# A minibinder against CsrA, one side chain at a time

## The starting design and how it sat

We began with an 82-residue minibinder modelled against CsrA, the carbon storage regulator of Pseudomonas.

Target sequence: MGYLVKNFSSGQSVSITLAEDADCLELAKRMAGTGIRINTIKAKASNARIGFHAPAGLTPKKHYDDHLREGFLALTRKVDEAICITIQPWADPQAALLSLKREGIWVVFFGPHNGGIKLLIQAPQELLVLREELVR

Starting binder: MEIKDVYDIKVYENGKYKGDVETYKDLKESLKKTAKKEGVDFENILQEALYDMKKSKSGRRYVYKPNKNGPVEYIIKKKEEQ

This is the structural model for those sequences.
Amino acid sequence: MGYLVKNFSSGQSVSITLAEDADCLELAKRMAGTGIRINTIKAKASNARIGFHAPAGLTPKKHYDDHLREGFLALTRKVDEAICITIQPWADPQAALLSLKREGIWVVFFGPHNGGIKLLIQAPQELLVLREELVR
Amino acid sequence: MEIKDVYDIKVYENGKYKGDVETYKDLKESLKKTAKKEGVDFENILQEALYDMKKSKSGRRYVYKPNKNGPVEYIIKKKEEQ
């Protein structure tokens, strides 16, 4: 399990990409299970501390440039709330990893929202992005 | 693969059949239209619909209503597979 914990200003982002030497069979199993977890650690007016927990074989990387784009899924998270990213129930796991390799996963800190933060998430359609409280 | 390879999802409005959801694009477009029509948040109802699909079991029918009091419902059935 890889960790990235960073402070973010509005517009900054994380990409999560497939490592060159990833064990795709093991990674597919982990993505179908626990997957990636993204949690809000602290939220302030213009900054947030966000944690990214990814299986071995995935590389989260912080980007300092403004990466706001259209087509992102917008989710609001309060402190200690999380997002889980797994494989869609209709998707082939190996196809999901190929799409992940091609497209990556992008998470943008948009800014403060309603007592928490707003995140913009773009992931391949083969990946399932859900608020953690829905996953039981 | 597409949604239709695993699921049979039918859209009804006031009990009248409106069409199938065959692709993830179809799902998003249908939910966005419903969100505008019924005054509900698109991202929230997408999250709920995806969750219902994830929890669906083969051979069972699940009914998803984006708004409890609204006219639109999605009938979700996971196909039998080998």

Every pose and effect here came from structure prediction, and none was confirmed by experiment.

Picture the interface in two parts. In one, the binder's I3 and V6 in the N-terminal loop, Y7 in the first strand and Y24 in the first helix gathered around the target's W90. Y7 also touched target P89, and Y24 reached target Q125.

In the other, the binder's second helix lay along the target's strands. Binder E43 rested on target L73 and A74, while binder N44 hydrogen-bonded to target R131. Binder Q47 sat against target L75, L130 and R131, and hydrogen-bonded to the backbone of V129 and R131. Further along, binder L50 and K54 met target L128, and binder Y51 met target L134.

Each candidate carried mutations in the binder and was compared with the best design so far.

## Where the second helix met the target's strands

We start with Y7I and L50I, which together were predicted to impair binding severely. Y7 had laid its ring against target P89 and W90, and L50 had covered target L128. With both changed, the model could no longer place the binder reliably. Isoleucine lacks tyrosine's flat face and branches differently from leucine, so either mutation could have disturbed the fit.

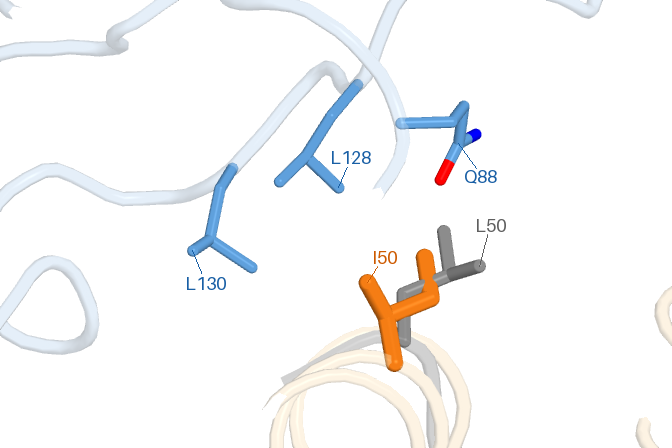
L50I near Q88, L128 and L130, with the old side chain in gray, the new one in orange and the target's residues in blue. Only one of the repeated predictions is pictured each time, with dashes for its possible hydrogen bonds; the text follows the consensus of the predictions, so the two can differ.

With L50I alone, predicted affinity fell sharply, and the pose was again uncertain. This mutation was therefore enough to do the damage, leaving the effect of Y7I unknown. Isoleucine is as hydrophobic as leucine, but it branches right beside the backbone, which may have suited neither the helix nor the contact with target L128.

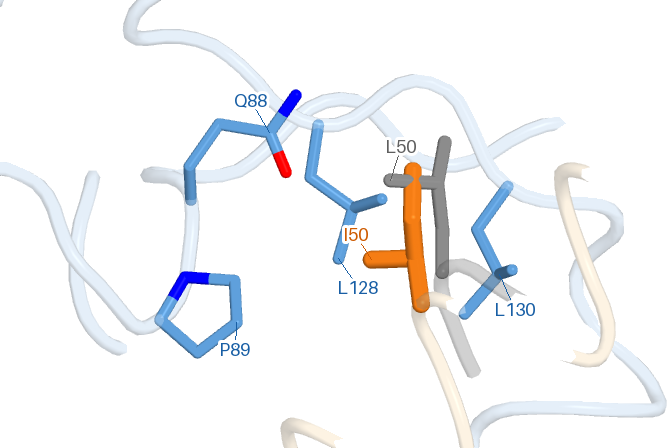
L50I beside target Q88, P89, L128 and L130.

L46H, one turn earlier in the helix, was predicted to weaken binding greatly. The leucine had only grazed target L73, and the histidine candidate had no dependable pose. So light a contact hardly explains the loss. Perhaps the leucine also supported the binder's own fold, where a polar ring would have fitted poorly.

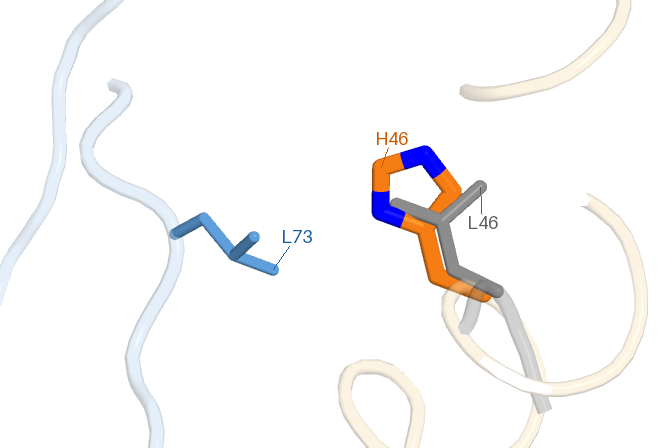
L46H next to target L73.

Next came E43R, and predicted affinity dropped steeply. The glutamate had lain against target L73 and A74, whereas the arginine left the binder without a convincing placement. The mutation reversed the charge and lengthened the side chain, and either could have mattered.

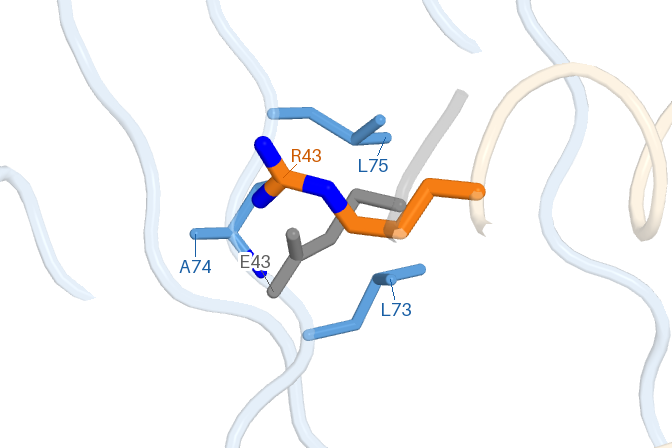
E43R with target L73, A74 and L75.

E43I was also predicted to impair binding heavily, with no trustworthy pose. You might expect a hydrophobic residue to suit target L73 and A74. Yet isoleucine and arginine both fared badly, suggesting that glutamate's particular shape or negative charge mattered in a way those contacts did not reveal.

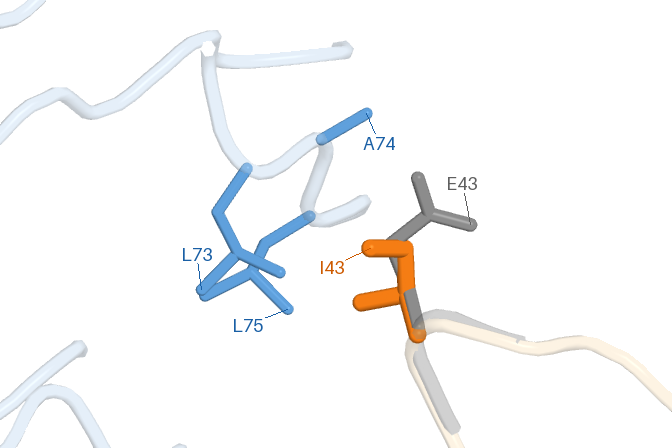
E43I laid onto the earlier design's pose, near target L73, A74 and L75.

Back at position 50, L50T brought a large fall in predicted affinity. The leucine's contact with target L128 gave way to an unresolved interface. Threonine is smaller and more polar than isoleucine, but shares its branch beside the backbone. A reasonable inference from both is that this spot favored leucine's reach and its ease in a helix.

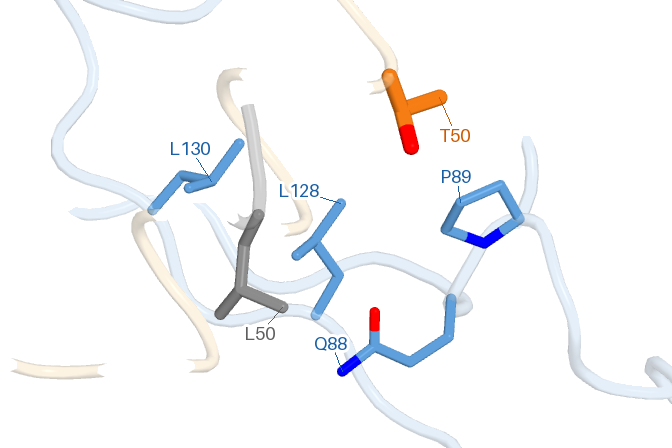
L50T laid onto the earlier design's pose, near target Q88, P89, L128 and L130.

## Around the target's W90

I3V was predicted to impair binding substantially. I3 had leaned on target W90, and with valine the model settled on no reliable arrangement. Only one methylene group was removed, so the contact may have depended on isoleucine's full length to reach the tryptophan ring.

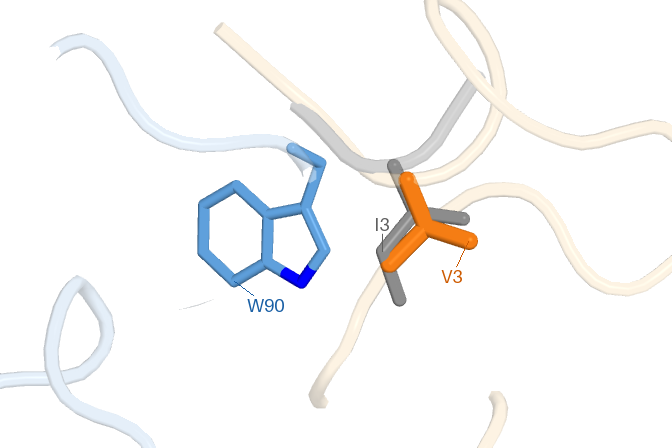
I3V beside target W90.

When V6I was paired with M53S, predicted affinity fell a long way. V6 had nestled against target W90, while M53, on the second helix, had brushed target P89 and W90. The new pose was too uncertain to read. Added bulk at position 6 or lost hydrophobic surface at position 53 could have been responsible, and this candidate could not separate them.

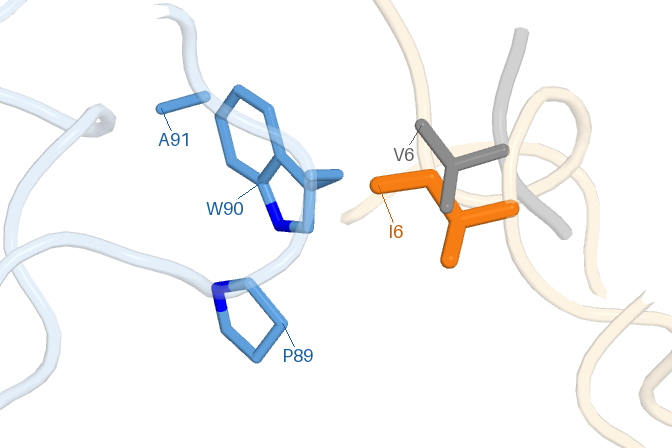
V6I near target P89, W90 and A91.

M53E on its own was predicted to weaken binding severely, again leaving the placement in doubt. Methionine's contact with target P89 and W90 had been slight, but glutamate would have brought a charge near those largely nonpolar rings. A preference for a hydrophobic residue here would fit the serine candidate too.

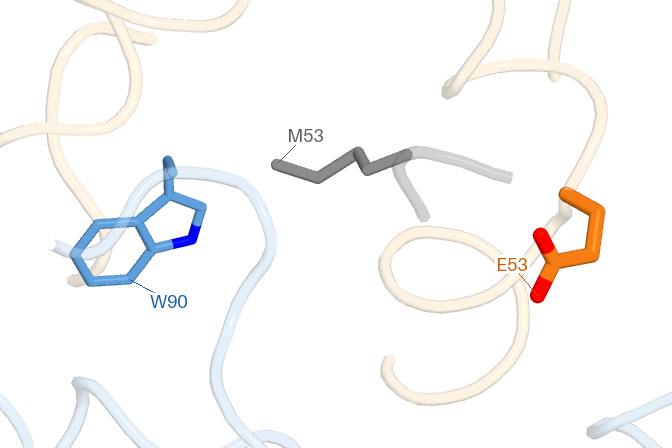
M53E laid onto the earlier design's pose, near target W90.

## The middle of the second helix and the N-terminus

For L46K, the prediction was a steep loss of affinity. Leucine's glancing contact with target L73 was replaced by no credible pose at all. Lysine and histidine differ in shape, but both are much more polar than leucine, which suggested that position 46 needed hydrophobic character.

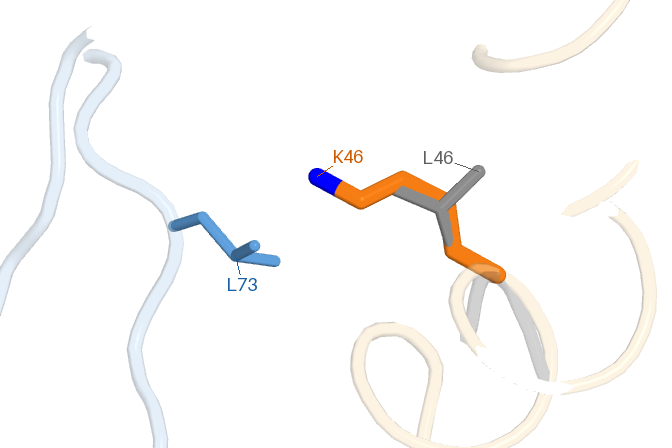
L46K laid onto the earlier design's pose, near target L73.

M1D together with Q47D was predicted to impair binding greatly, and the complex could not be modelled with confidence. M1 had only skimmed target W90, A91 and D92. Q47 had fitted against target L75, L130 and R131 while hydrogen-bonding to the backbone of V129 and R131.

Aspartate is shorter than glutamine and lacks its amide hydrogen-bond donor, which made Q47D the natural suspect. But M1D also put a negative charge near target D92, and neither mutation was tried alone. At this point the starting design was still the best design so far.

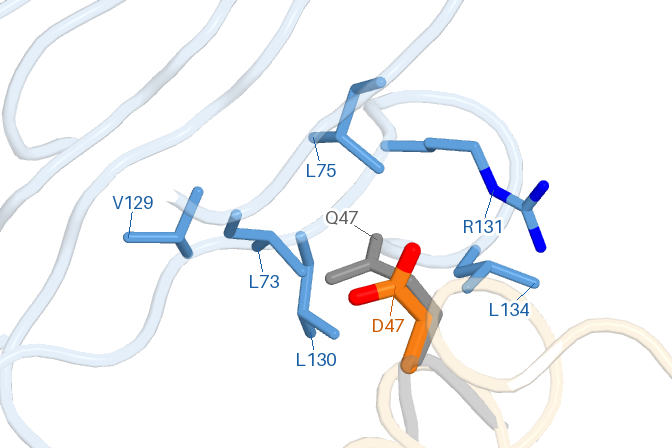
Q47D laid onto the earlier design's pose, among target L73, L75, V129, L130, R131 and L134.

## The binder's outer surface and the rim of the interface

K18I left predicted affinity essentially unchanged. This position, on the binder's second strand, made no lasting contact with the target as either lysine or isoleucine. That probably explains why so marked a change in chemistry mattered so little. The mutation was not kept.

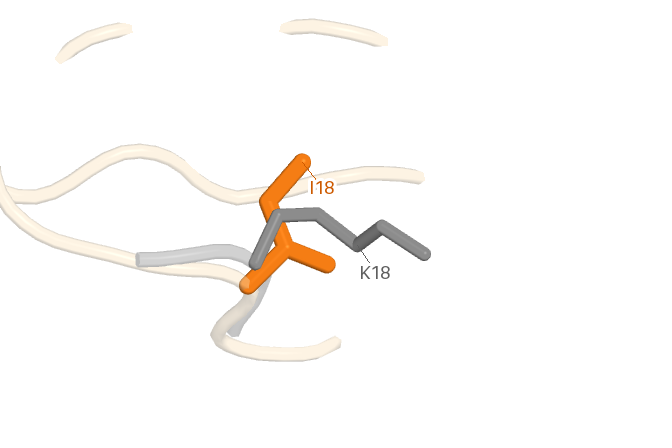
K18I, with no target residue close enough to be drawn.

With E48Y, predicted affinity rose. The glutamate had made no stable contact, but the tyrosine lay against target L134, which binder Y51 already touched. A broad aromatic ring is well suited to covering a leucine, and it plausibly extended the hydrophobic interface while leaving the existing contact residues in place. This became the best design so far.

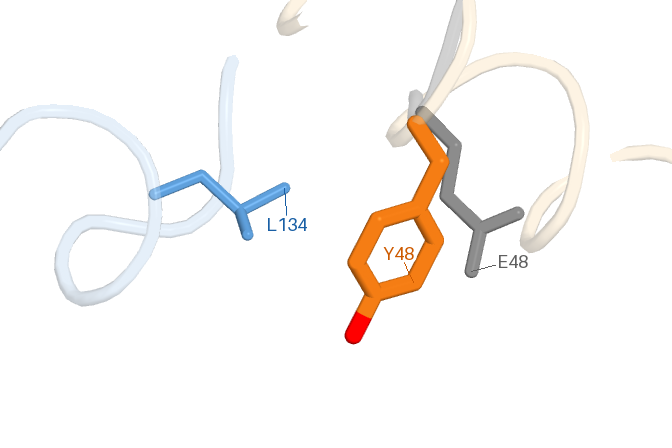
E48Y beside target L134.

Combining the reversal Y48E with D52E was predicted to impair binding sharply. Position 48 lost its contact with target L134, and position 52 stayed clear of the target as either acid. Binder M1 gained contact with target W90 and A91, evidently without making up the difference. The result agreed with a useful role for the tyrosine, although D52E may have contributed to the fall. Y48 and D52 stayed.

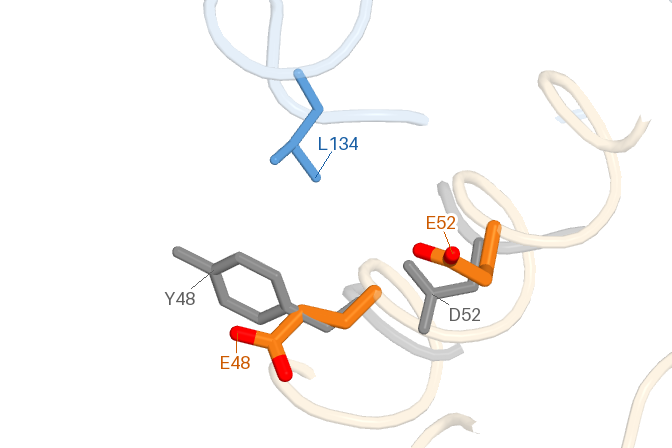
Y48E and D52E, with target L134.

D26E, in the first helix, was predicted to improve binding. Neither residue touched the target consistently, so the contacts offered no explanation. Glutamate generally favors helices more than aspartate does, and it may have steadied the helix that carries binder Y24. The best design so far now held both E48Y and D26E.

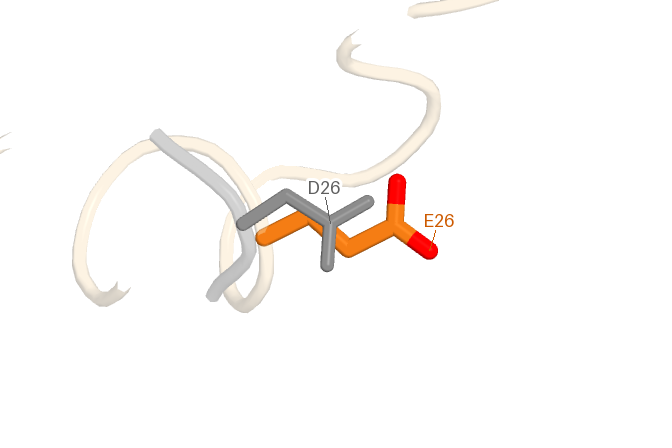
D26E, with no target residue close enough to be drawn.

## The target's L128 and the loop from Q88 to W90

K54L sent predicted affinity far down. The lysine had lain on target L128, but the leucine met target P89 instead. Other contacts shifted too. Binder Y24 gained a hydrogen bond to target Q88, binder Y51 reached target V135, and binder M53 pressed against target P89. Meanwhile, binder E43 lost target A74, and binder Q47 lost its packing with target L75 and R131.

It looked as though the helix had shifted, gaining contacts at one end at the expense of the other. Lysine's long, flexible chain may have covered target L128 in a way that leucine could not. K54 was retained.

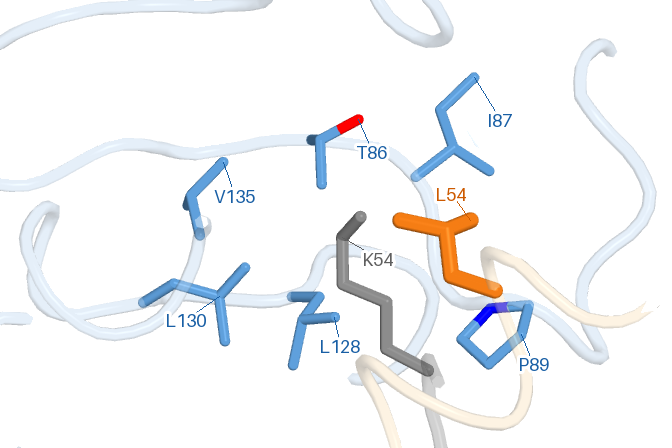
K54L among target T86, I87, P89, L128, L130 and V135.

V6Y was predicted to impair binding by a wide margin. Tyrosine still touched target W90, as valine had, but the neighboring binder residue Y7 lost its contact with target P89. The larger ring may have crowded the cluster. That reading also fitted the earlier candidate containing V6I, though that one carried a second mutation. Valine stayed.

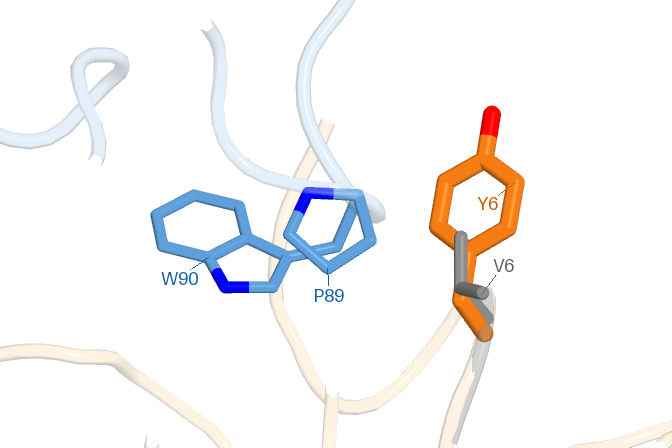
V6Y beside target P89 and W90.

Predicted affinity rose when E2D and K28I were introduced together. In the best design so far, E2 had hydrogen-bonded to target Q125, whereas the shorter aspartate only brushed Q125 and W90. Position 28, in the first helix, had no persistent target contact before or after. The contacts thus did not explain the gain, and neither mutation could be credited alone. Both were carried forward.

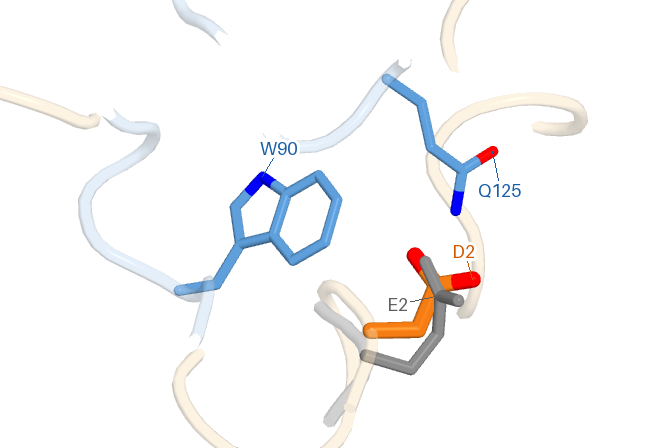
E2D near target W90 and Q125.

## What this target asked of a binder

The best design overall carried E2D, D26E, K28I and E48Y. Its predicted binding was far better than the starting design's, and its interface was modelled with confidence.

Final binder: MDIKDVYDIKVYENGKYKGDVETYKELIESLKKTAKKEGVDFENILQYALYDMKKSKSGRRYVYKPNKNGPVEYIIKKKEEQ

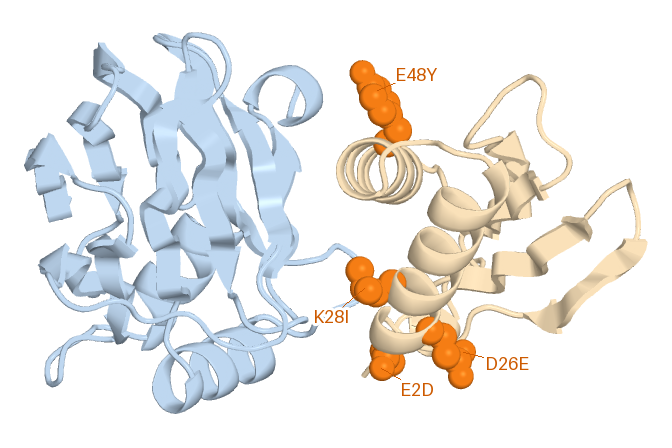
The whole final complex, with the target in pale blue, the binder in pale orange and the side chains that differ from the start as orange spheres.

Around target P89 and W90, the predictions favored a closely fitted cluster, with the binder's I3 for reach, a small V6, and the aromatic Y7 and Y24. Shortening position 3 or greatly enlarging position 6 was costly.

Along the target's strands, they favored keeping binder E43 against target A74, and binder L50 and K54 over target L128 and L130. Binder N44 and Q47 supplied amides for hydrogen bonds to target R131 and the backbone of V129, although neither was changed in isolation. At target L134, the predictions favored binder Y48 joining Y51, the only gain traced to a new contact.

They argued against isoleucine or threonine at binder position 50, arginine or isoleucine at 43, leucine at 54, and polar replacements for the lightly touching L46 and M53. In short, predicted binding was best when the central side chains kept their shapes, an aromatic ring extended the rim, and other changes stayed at the periphery.